# Reshaping a nanobody against a GntR family regulator

A loop leucine stands out on this target, a GntR family transcriptional regulator from Micrococcaceae. The starting nanobody meets that one residue with a methionine, an isoleucine and a lysine.

Target sequence, possibly a single domain: MVPPAITTVPSSMTAPPGWPVTRRPRLANGAPVSVDESWLPPHLLPDLLSSDLTGSLYRALGAAGHPVEQAEQTVEAAAASVETAALLGIAPGAPVLLFKRRSFTGTEEPGTPIEYAISTYRSDRYQVSMRLALG

Starting nanobody: EVQLVESGGGLVQAGESLRLSCAASGSISSFWMMGWYRQPPGKQREGVAAIIYLTFELYAESVKGRFAISKANAKNTVYLQMNSLRPEDTAVYYCKVIEDDTGYWGQGTQVTVSS

Co-folded model of the target and the binder:
């Protein structure tokens, strides 16, 4: 088991060049709670049409032969941009949590990238909780 | 629960066009996948076109350049524009959407392309 890392270095996680991006607000009870951005691998997505899609995108990718095997995620505090604030219905500059994730298929190191995602949550409604075991 | 109502199917000659519509009972912005499948006579259902995460369009190789998927958010409707139709495009066409982990299917609309 790899122990959790604590770092003070800014994240260098960036979107893969040439991958298309999609952006969507997520709602809870009719109100926006996050803005999700996803960069998807154009060469793997056509395989999704070869099967009946079920469940989440990750489940569908697995069924198409591209299981998500590993992911790296960072969580950062940030100030909401004007655009993000408008989509979330919060003040520009309001605090947000950025969840940056890089997902991989395959068990080798490094695995083959399959998604890069940024989820931006308004922090007045959401928090991160963890249970830690002493070893 | 999401209800899907398909329309626009029919009988056409090879080379002609049809536009299929799929009206959803809820906001289509909640679906991570919206798409069209088809079942040719005596064959298994196959994917035709899809919109992933509201913007990324996928097409089966057999329809690229002839079919175009689109949406109108204000109408909660997904479209399939089918141009240069061929007899092998004959099938029952189904709309499918996925919200979270749940997929919903329309009842199907028949498209018949005669030579």
């Amino acid at each position: 088991m790899v122990p959790p890392a604590i770092t003070t270095v800014p994240s260098s996680m960036t979107a893969p060049p040439g991958w298309p991006v999609t952006r969507r607000p997520r709602l809870a009870n009719g109100a926006p709670v996050s803005v999700d951005e996803s960069w998807l691998p154009p060469h793997l997505l056509p395989d999704l049409l070869s099967s009946d899609l079920t469940g989440s995108l990750y489940r569908a990718l697995g069924a198409a032969g591209h299981p998500v095997e590993q992911a790296e995620q960072t969580v950062e505090a940030a100030a909401a941009s004007v655009e993000t604030a408008a989509l979330l219905g919060i003040a520009p500059g309001a605090p947000v949590l950025l969840f940056k994730r890089r997902s991989f298929t395959g068990t080798e190191e490094p695995g083959t990238p399959i998604e890069y995602a940024i989820s931006t949550y308004r922090s007045d409604r959401y928090q991160v909780s963890m249970r830690l075991a002493l070893g | 629960e999401v209800q899907l109502v398909e329309s626009g199917g029919g009988l056409v000659q090879a080379g002609e066009s049809l536009r299929l519509s799929c009206a959803a009972s809820g906001s289509i912005s909640s679906f991570w996948m919206m798409g069209w499948y088809r079942q040719p006579p005596g064959k298994q259902r196959e994917g035709v076109a899809a919109i992933i995460y509201l913007t990324f369009e996928l097409y089966a190789e057999s329809v690229k350049g002839r079919f175009a998927i689109s949406k109108a958010n204000a109408k909660n409707t997904v479209y399939l524009q089918m141009n240069s139709l061929r007899p092998e495009d004959t099938a029952v066409y189904y709309c499918k959407v996925i919200e979270d982990d749940t997929g919903y299917w329309g009842q199907g609309t028949q498209v018949t392309v005669s030579s």

The leucine is the target's Leu53, numbering each chain sequentially without an antibody scheme. Every structure and binding outcome here is a computational estimate, and none has been measured. Each round applies swaps to the template, meaning the best design so far.

## Round 1

The binder takes aspartate in place of Trp32, glycine in place of Tyr53, leucine in place of Tyr59 and tyrosine in place of Asp100. The predicted annotation is affinity-reducing. In the template, Trp32 of CDR1 and Tyr53 of CDR2 both lie against the target's Leu57, while the other two positions are peripheral. The variant cannot be placed reliably, perhaps because both rings are gone.

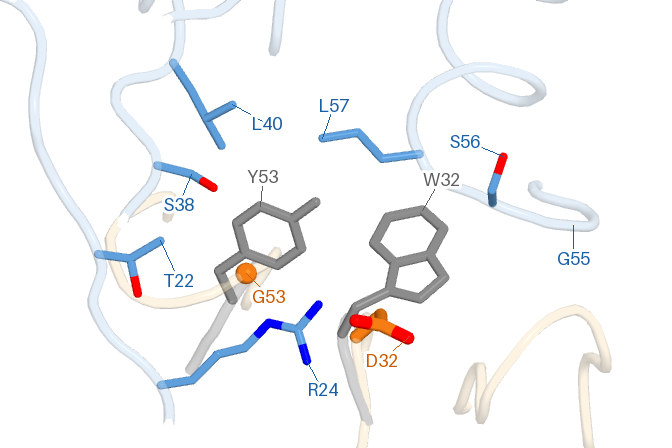
Aspartate in place of Trp32 and glycine in place of Tyr53, overlaid on the template's pose near the target's Thr22 and Leu57, with old side chains gray, new ones orange and target residues blue. Only one of the repeated predictions is pictured each time, with dashes for its possible hydrogen bonds; the text follows the consensus of the predictions, so the two can differ.

## Round 2

For tyrosine in place of Trp32 and serine in place of Leu54, the model output is impaired binding. The template's Trp32 hydrogen-bonds to the backbone of the target's Gly55 and covers its Ser56, Leu57 and Ala60, whereas Leu54 only grazes the target. No dependable pose emerges, but a smaller ring may fit that patch less well.

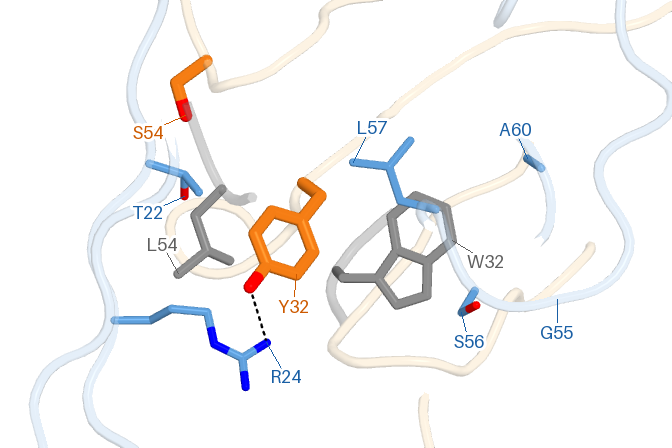
Tyrosine in place of Trp32 and serine in place of Leu54, with the target's Thr22, Gly55 and Leu57.

## Round 3

The variant with methionine in place of Ile52, valine in place of Leu54, isoleucine in place of Phe56 and tryptophan in place of Lys96 is predicted to be a much weaker binder than the template. Phe56 normally rests on the target's Pro20, Pro42 and Leu45, and Lys96 of CDR3 hydrogen-bonds to the backbone of target Leu53. Either swap could disturb the fit, though the pose is too uncertain to tell.

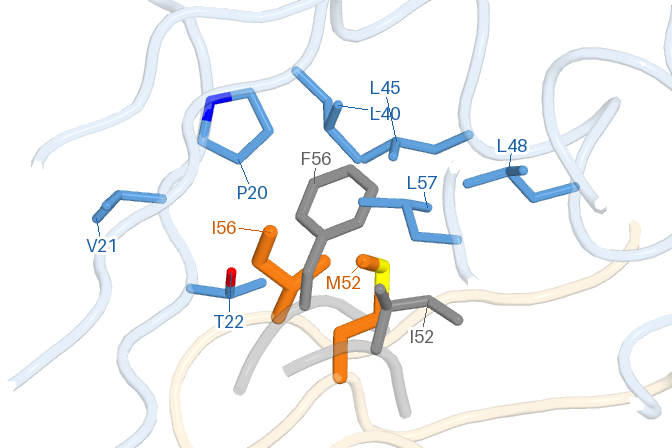
Isoleucine in place of Phe56 and methionine in place of Ile52, with the target's Pro20, Leu40 and Leu45.

## Round 4

Following asparagine in place of Phe56 and histidine in place of Asp100, the complex shows impaired predicted binding. The variant has no trustworthy placement. Asp100 makes little contact in the template, so the likelier cost is a polar amide facing the target's nonpolar Pro20 and Leu45.

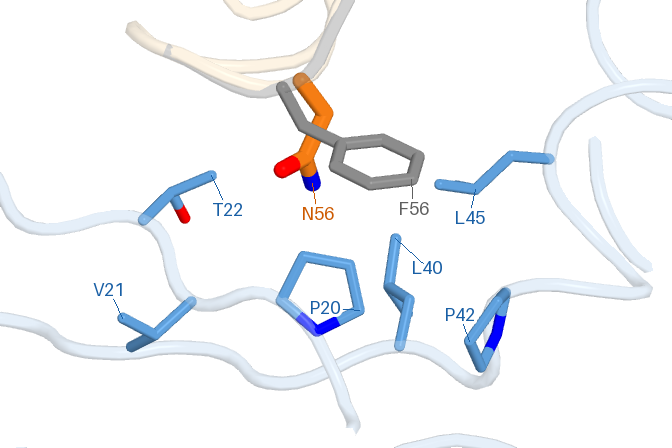
Asparagine in place of Phe56, with the target's Pro20, Pro42 and Leu45.

## Round 5

Leucine in place of Ala50 and tyrosine in place of Phe56 earn a predicted annotation of affinity-enhancing. The longer Leu50 rests against the target's Leu49, which alanine scarcely reaches. Tyr56 keeps the target's Pro20 and Leu45 but lets go of Pro42. Extra hydrophobic contact may explain the gain, and both swaps enter the template.

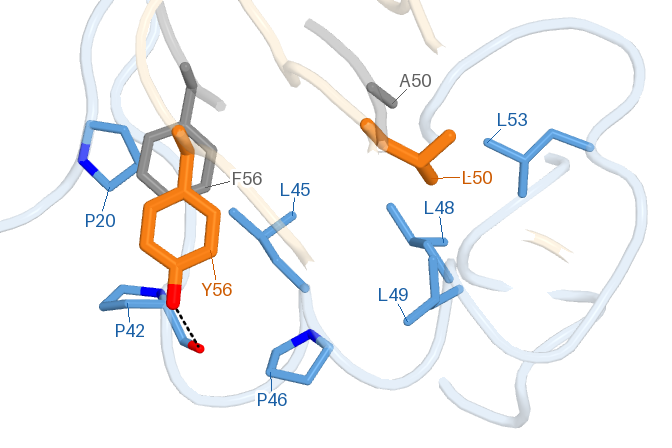
Tyrosine in place of Phe56 and leucine in place of Ala50, with the target's Pro20, Leu45 and Leu49.

## Round 6

The swaps are lysine in place of Ile52, alanine in place of Thr55, isoleucine in place of Leu58 and arginine in place of Asp101. The model output is severely impaired binding, with no reliable pose. The template's Ile52 sits near the target's Leu40 and Leu48, an awkward setting for a charge. Arginine also replaces an acid that accepts a hydrogen bond from the backbone of target Ser56. These charge changes are plausible causes.

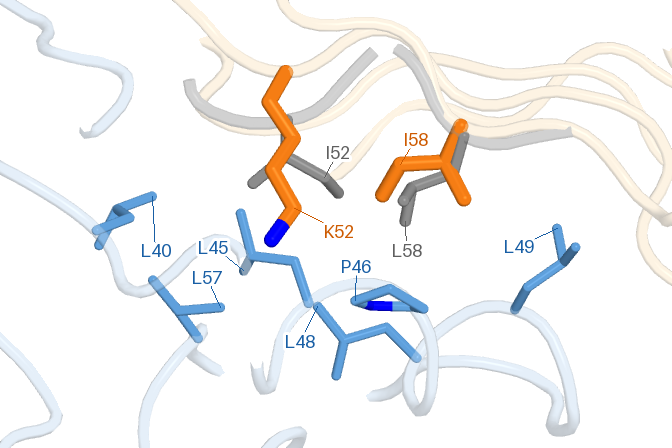
Isoleucine in place of Leu58 and lysine in place of Ile52, overlaid on the template's pose near the target's Leu40, Leu45 and Leu48.

## Round 7

With alanine in place of Leu50, leucine in place of Ile52, serine in place of Tyr53 and tyrosine in place of Asp100, the variant is predicted to be a stronger binder than the template. The pose shifts. Ala50 gives up close contact with the target's Leu49. The bulky Tyr53, which spanned the target's Thr22, Ser38, Leu40 and Leu57, yields to a serine that, like Leu52, just brushes Thr22.

The gains lie largely along a target strand. The binder's Tyr100 forms a backbone hydrogen bond to Arg24 and lies across Pro25, Arg26 and Leu27. The binder's Asp101 gains a salt bridge to Arg24, and Trp32 moves onto that arginine, leaving target Gly55, Ser56 and Ala60. Tyr100 also appeared in the weaker round 1 variant, so its value probably depends on context. All four swaps carry forward.

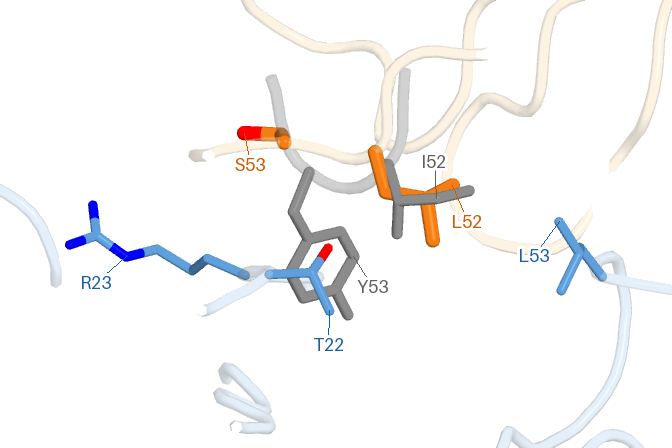
Serine in place of Tyr53 and leucine in place of Ile52, with the previous binder overlaid on the variant's pose near the target's Thr22, Arg23 and Leu53.

## Round 8

Following lysine in place of Leu52, asparagine in place of Lys96, threonine in place of Ile98 and lysine in place of Tyr100, the complex shows sharply impaired predicted binding. Its geometry is unresolved. Lys100 would bring positive charge toward the target's Arg24 and Arg26, and Thr98 offers less nonpolar surface to target Leu53 and Thr54. Either might contribute.

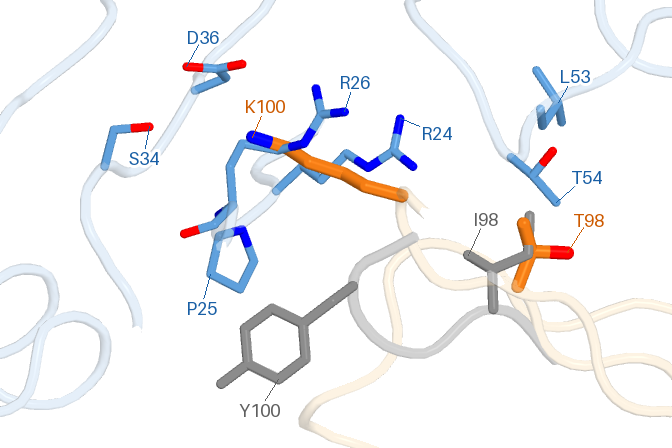
Lysine in place of Tyr100 and threonine in place of Ile98, overlaid on the template's pose near the target's Arg24, Arg26 and Leu53.

## Round 9

For isoleucine in place of Met33 and asparagine in place of Ile98, the predicted annotation is strongly affinity-reducing. Binder position 33 stays in light contact with the target's Leu53. Asn98 trades nonpolar contact with target Leu53 and Thr54 for a hydrogen bond to the Leu53 backbone, and the binder's Tyr100 loses its bond to target Arg24. These changes do not show which swap matters more.

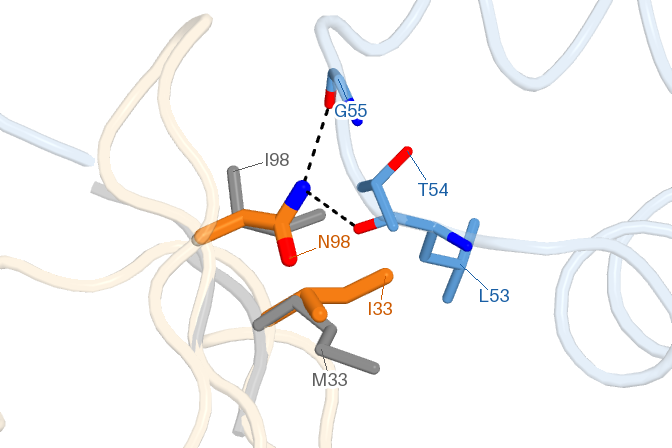
Asparagine in place of Ile98 and isoleucine in place of Met33, with the previous binder overlaid on the variant's pose near the target's Leu53 and Thr54.

## Round 10

The model output for leucine in place of Tyr56 and isoleucine in place of Leu58 is improved binding. Leu56 retains the target's Pro20 and Leu45 while releasing Val21, Thr22 and Leu40, and Ile58 keeps target Leu45 and Leu49. Elsewhere, the binder's Met33 settles against target Leu53, and its Ser53 gains a hydrogen bond to Thr22. The smaller residue at 56 may let CDR2 seat more closely. The template adopts both swaps.

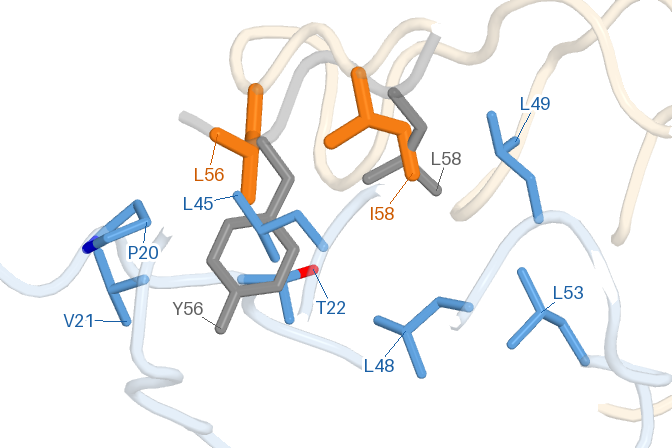
Leucine in place of Tyr56 and isoleucine in place of Leu58, with the target's Pro20, Leu45 and Leu49.

## Round 11

The variant carrying aspartate in place of Leu56, phenylalanine in place of Tyr59, arginine in place of Lys96 and tryptophan in place of Thr102 is predicted to bind far more weakly than the template. Arg96 gains a salt bridge to the target's Asp52, Trp102 reaches target Leu27, and Phe59 stays peripheral. However, Asp56 abandons the target's Pro20 and Leu45, and the binder's Trp32 and Ser53 lose their side-chain links to Thr22. The new contacts apparently cannot repay those losses.

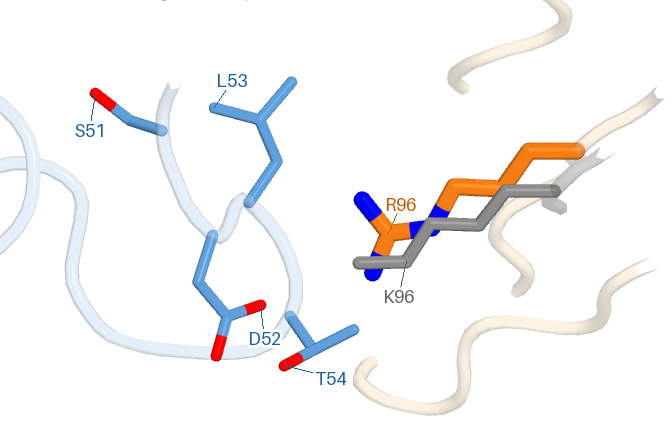
Arginine in place of Lys96, with the target's Asp52, Leu53 and Thr54.

## Round 12

Following methionine in place of Leu56, arginine in place of Ile58, histidine in place of Tyr59 and arginine in place of Lys96, the complex shows greatly impaired predicted binding. No convincing pose is found. One suspect is Arg58, which puts a charge where isoleucine meets the target's helical Leu45 and Leu49.

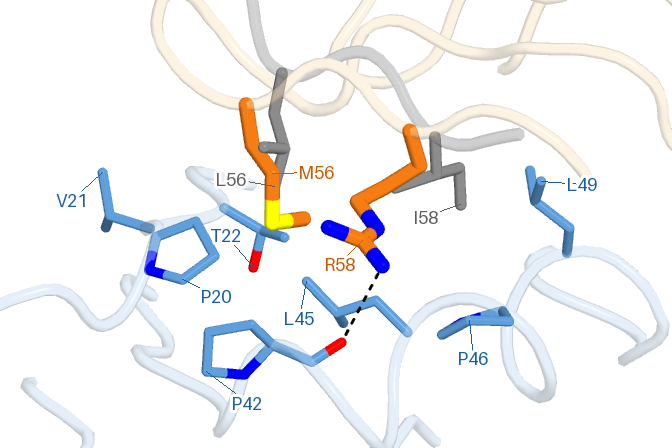
Methionine in place of Leu56 and arginine in place of Ile58, with the target's Pro20, Leu45 and Leu49.

## Round 13

Serine in place of Leu54 and tyrosine in place of Leu56 receive a predicted annotation of affinity-reducing. Binder position 54 has no lasting contact either way. Tyr56 touches the target's Pro20 but loses Leu45. The binder's Trp32 and Ser53 lose their hydrogen bonds to target Thr22, and Met33 slips from target Leu53. The ring seems to crowd this pose.

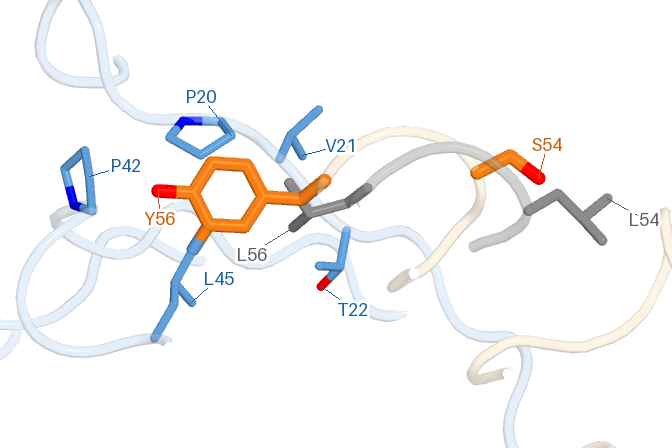
Tyrosine in place of Leu56 and serine in place of Leu54, with the target's Pro20, Thr22 and Leu45.

## Round 14

For isoleucine in place of Met33 and tyrosine in place of Leu56, the model output is heavily impaired binding. Ile33 keeps the target's Leu53 and Tyr56 keeps its Pro20 and Leu45, but the binder's Ser53 detaches from Thr22. The contacts hardly explain so large a drop. Ile33 is shared with round 9, which suggests that a branched side chain suits this position less than flexible methionine.

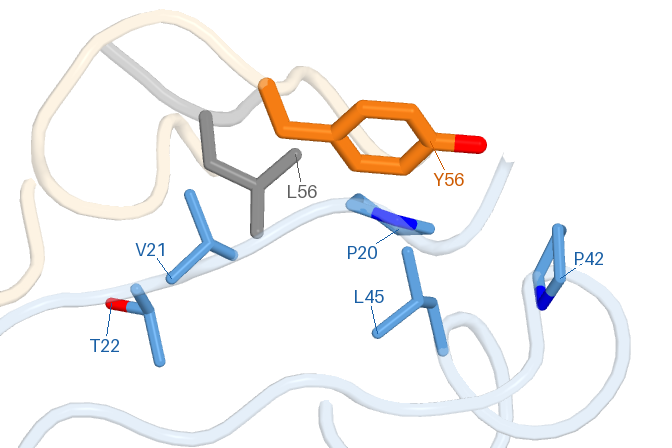
Tyrosine in place of Leu56, with the target's Pro20, Thr22 and Leu45.

## Round 15

With glycine in place of Thr55 and asparagine in place of Ile98, the variant is about equal to the template in predicted binding. Binder position 55 stays off the target. Asn98 hydrogen-bonds to the backbone of target Asp52 and Leu53, and the binder's Tyr37 engages target Ser51 and Asp52. These gains may offset the lost bonds from Trp32 to target Thr22 and from Tyr100 to target Arg24. Asn98 can evidently be tolerated, casting further suspicion on Ile33 in round 9. The template stands.

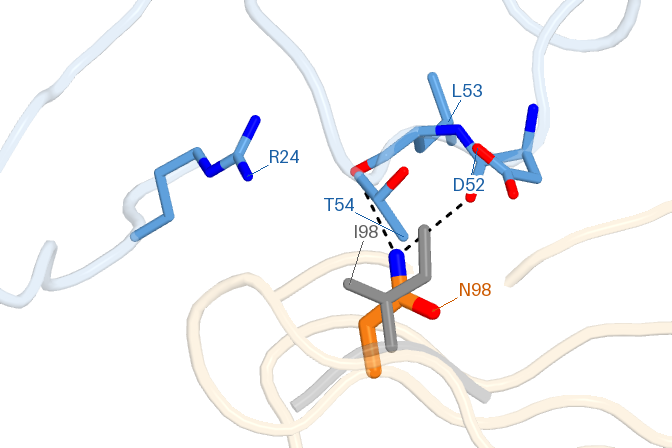
Asparagine in place of Ile98, with the target's Asp52, Leu53 and Thr54.

## Round 16

Following serine in place of Leu54 and aspartate in place of Thr102, the complex shows essentially unchanged predicted binding. Binder position 54 makes no steady contact, and 102 only skims the target's Thr54 before and after. Neither swap is kept. Tolerance of Ser54 here points toward Tyr56 as the cost in round 13.

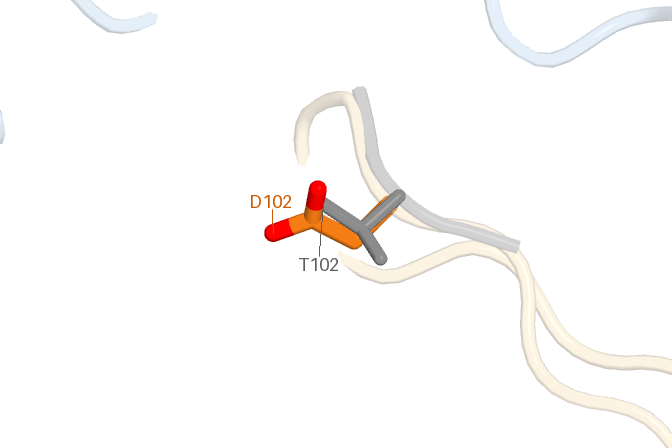
Aspartate in place of Thr102, with no target residue close enough to be drawn.

## What this target wants

The best design is the template from round 10, predicted to bind far better than the start and with a confidently modelled interface. It differs from the start at Leu52, Ser53, Leu56, Ile58 and Tyr100.

Final nanobody: EVQLVESGGGLVQAGESLRLSCAASGSISSFWMMGWYRQPPGKQREGVAAILSLTLEIYAESVKGRFAISKANAKNTVYLQMNSLRPEDTAVYYCKVIEYDTGYWGQGTQVTVSS

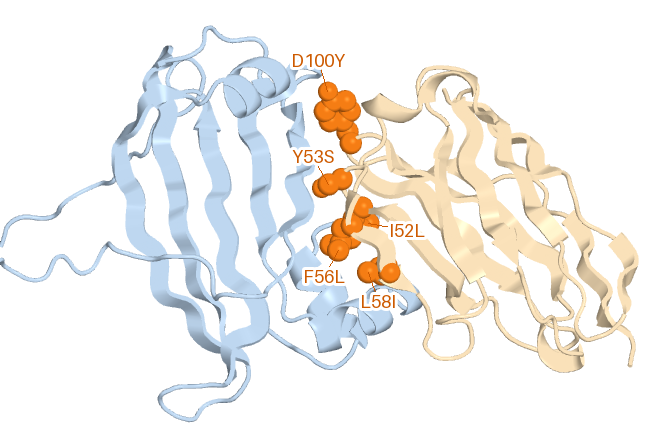
The whole final complex, with the target pale blue, the binder pale orange and side chains that differ from the start as orange spheres.

Along the target's strand from Thr22 to Leu27, the predictions favor a mix of shape and polarity. The binder's Trp32 hydrogen-bonds to Thr22 while covering Arg24, Leu53 and Leu57. Small, polar Ser53 bonds to target Thr22 and the Arg23 backbone, with Leu52 alongside. Aromatic Tyr100 lies on target Pro25 and Leu27, and acidic Asp101 pairs with Arg24 and Arg26.

Over the target's Pro20, Leu45 and Leu49, the predictions favor compact hydrophobes, namely the binder's Leu56 and Ile58. At the target's Leu53 they favor methionine at binder position 33 and isoleucine at 98, where asparagine can also serve. Binder positions 54, 55 and 102 appear more forgiving.

Because every round combines swaps, the cautions are inferences. The predictions argue against replacing Trp32, isoleucine at 33, charge at 52, 56 or 58, a return to tyrosine at 56, and positive charge at 100 or 101 facing the target's arginines.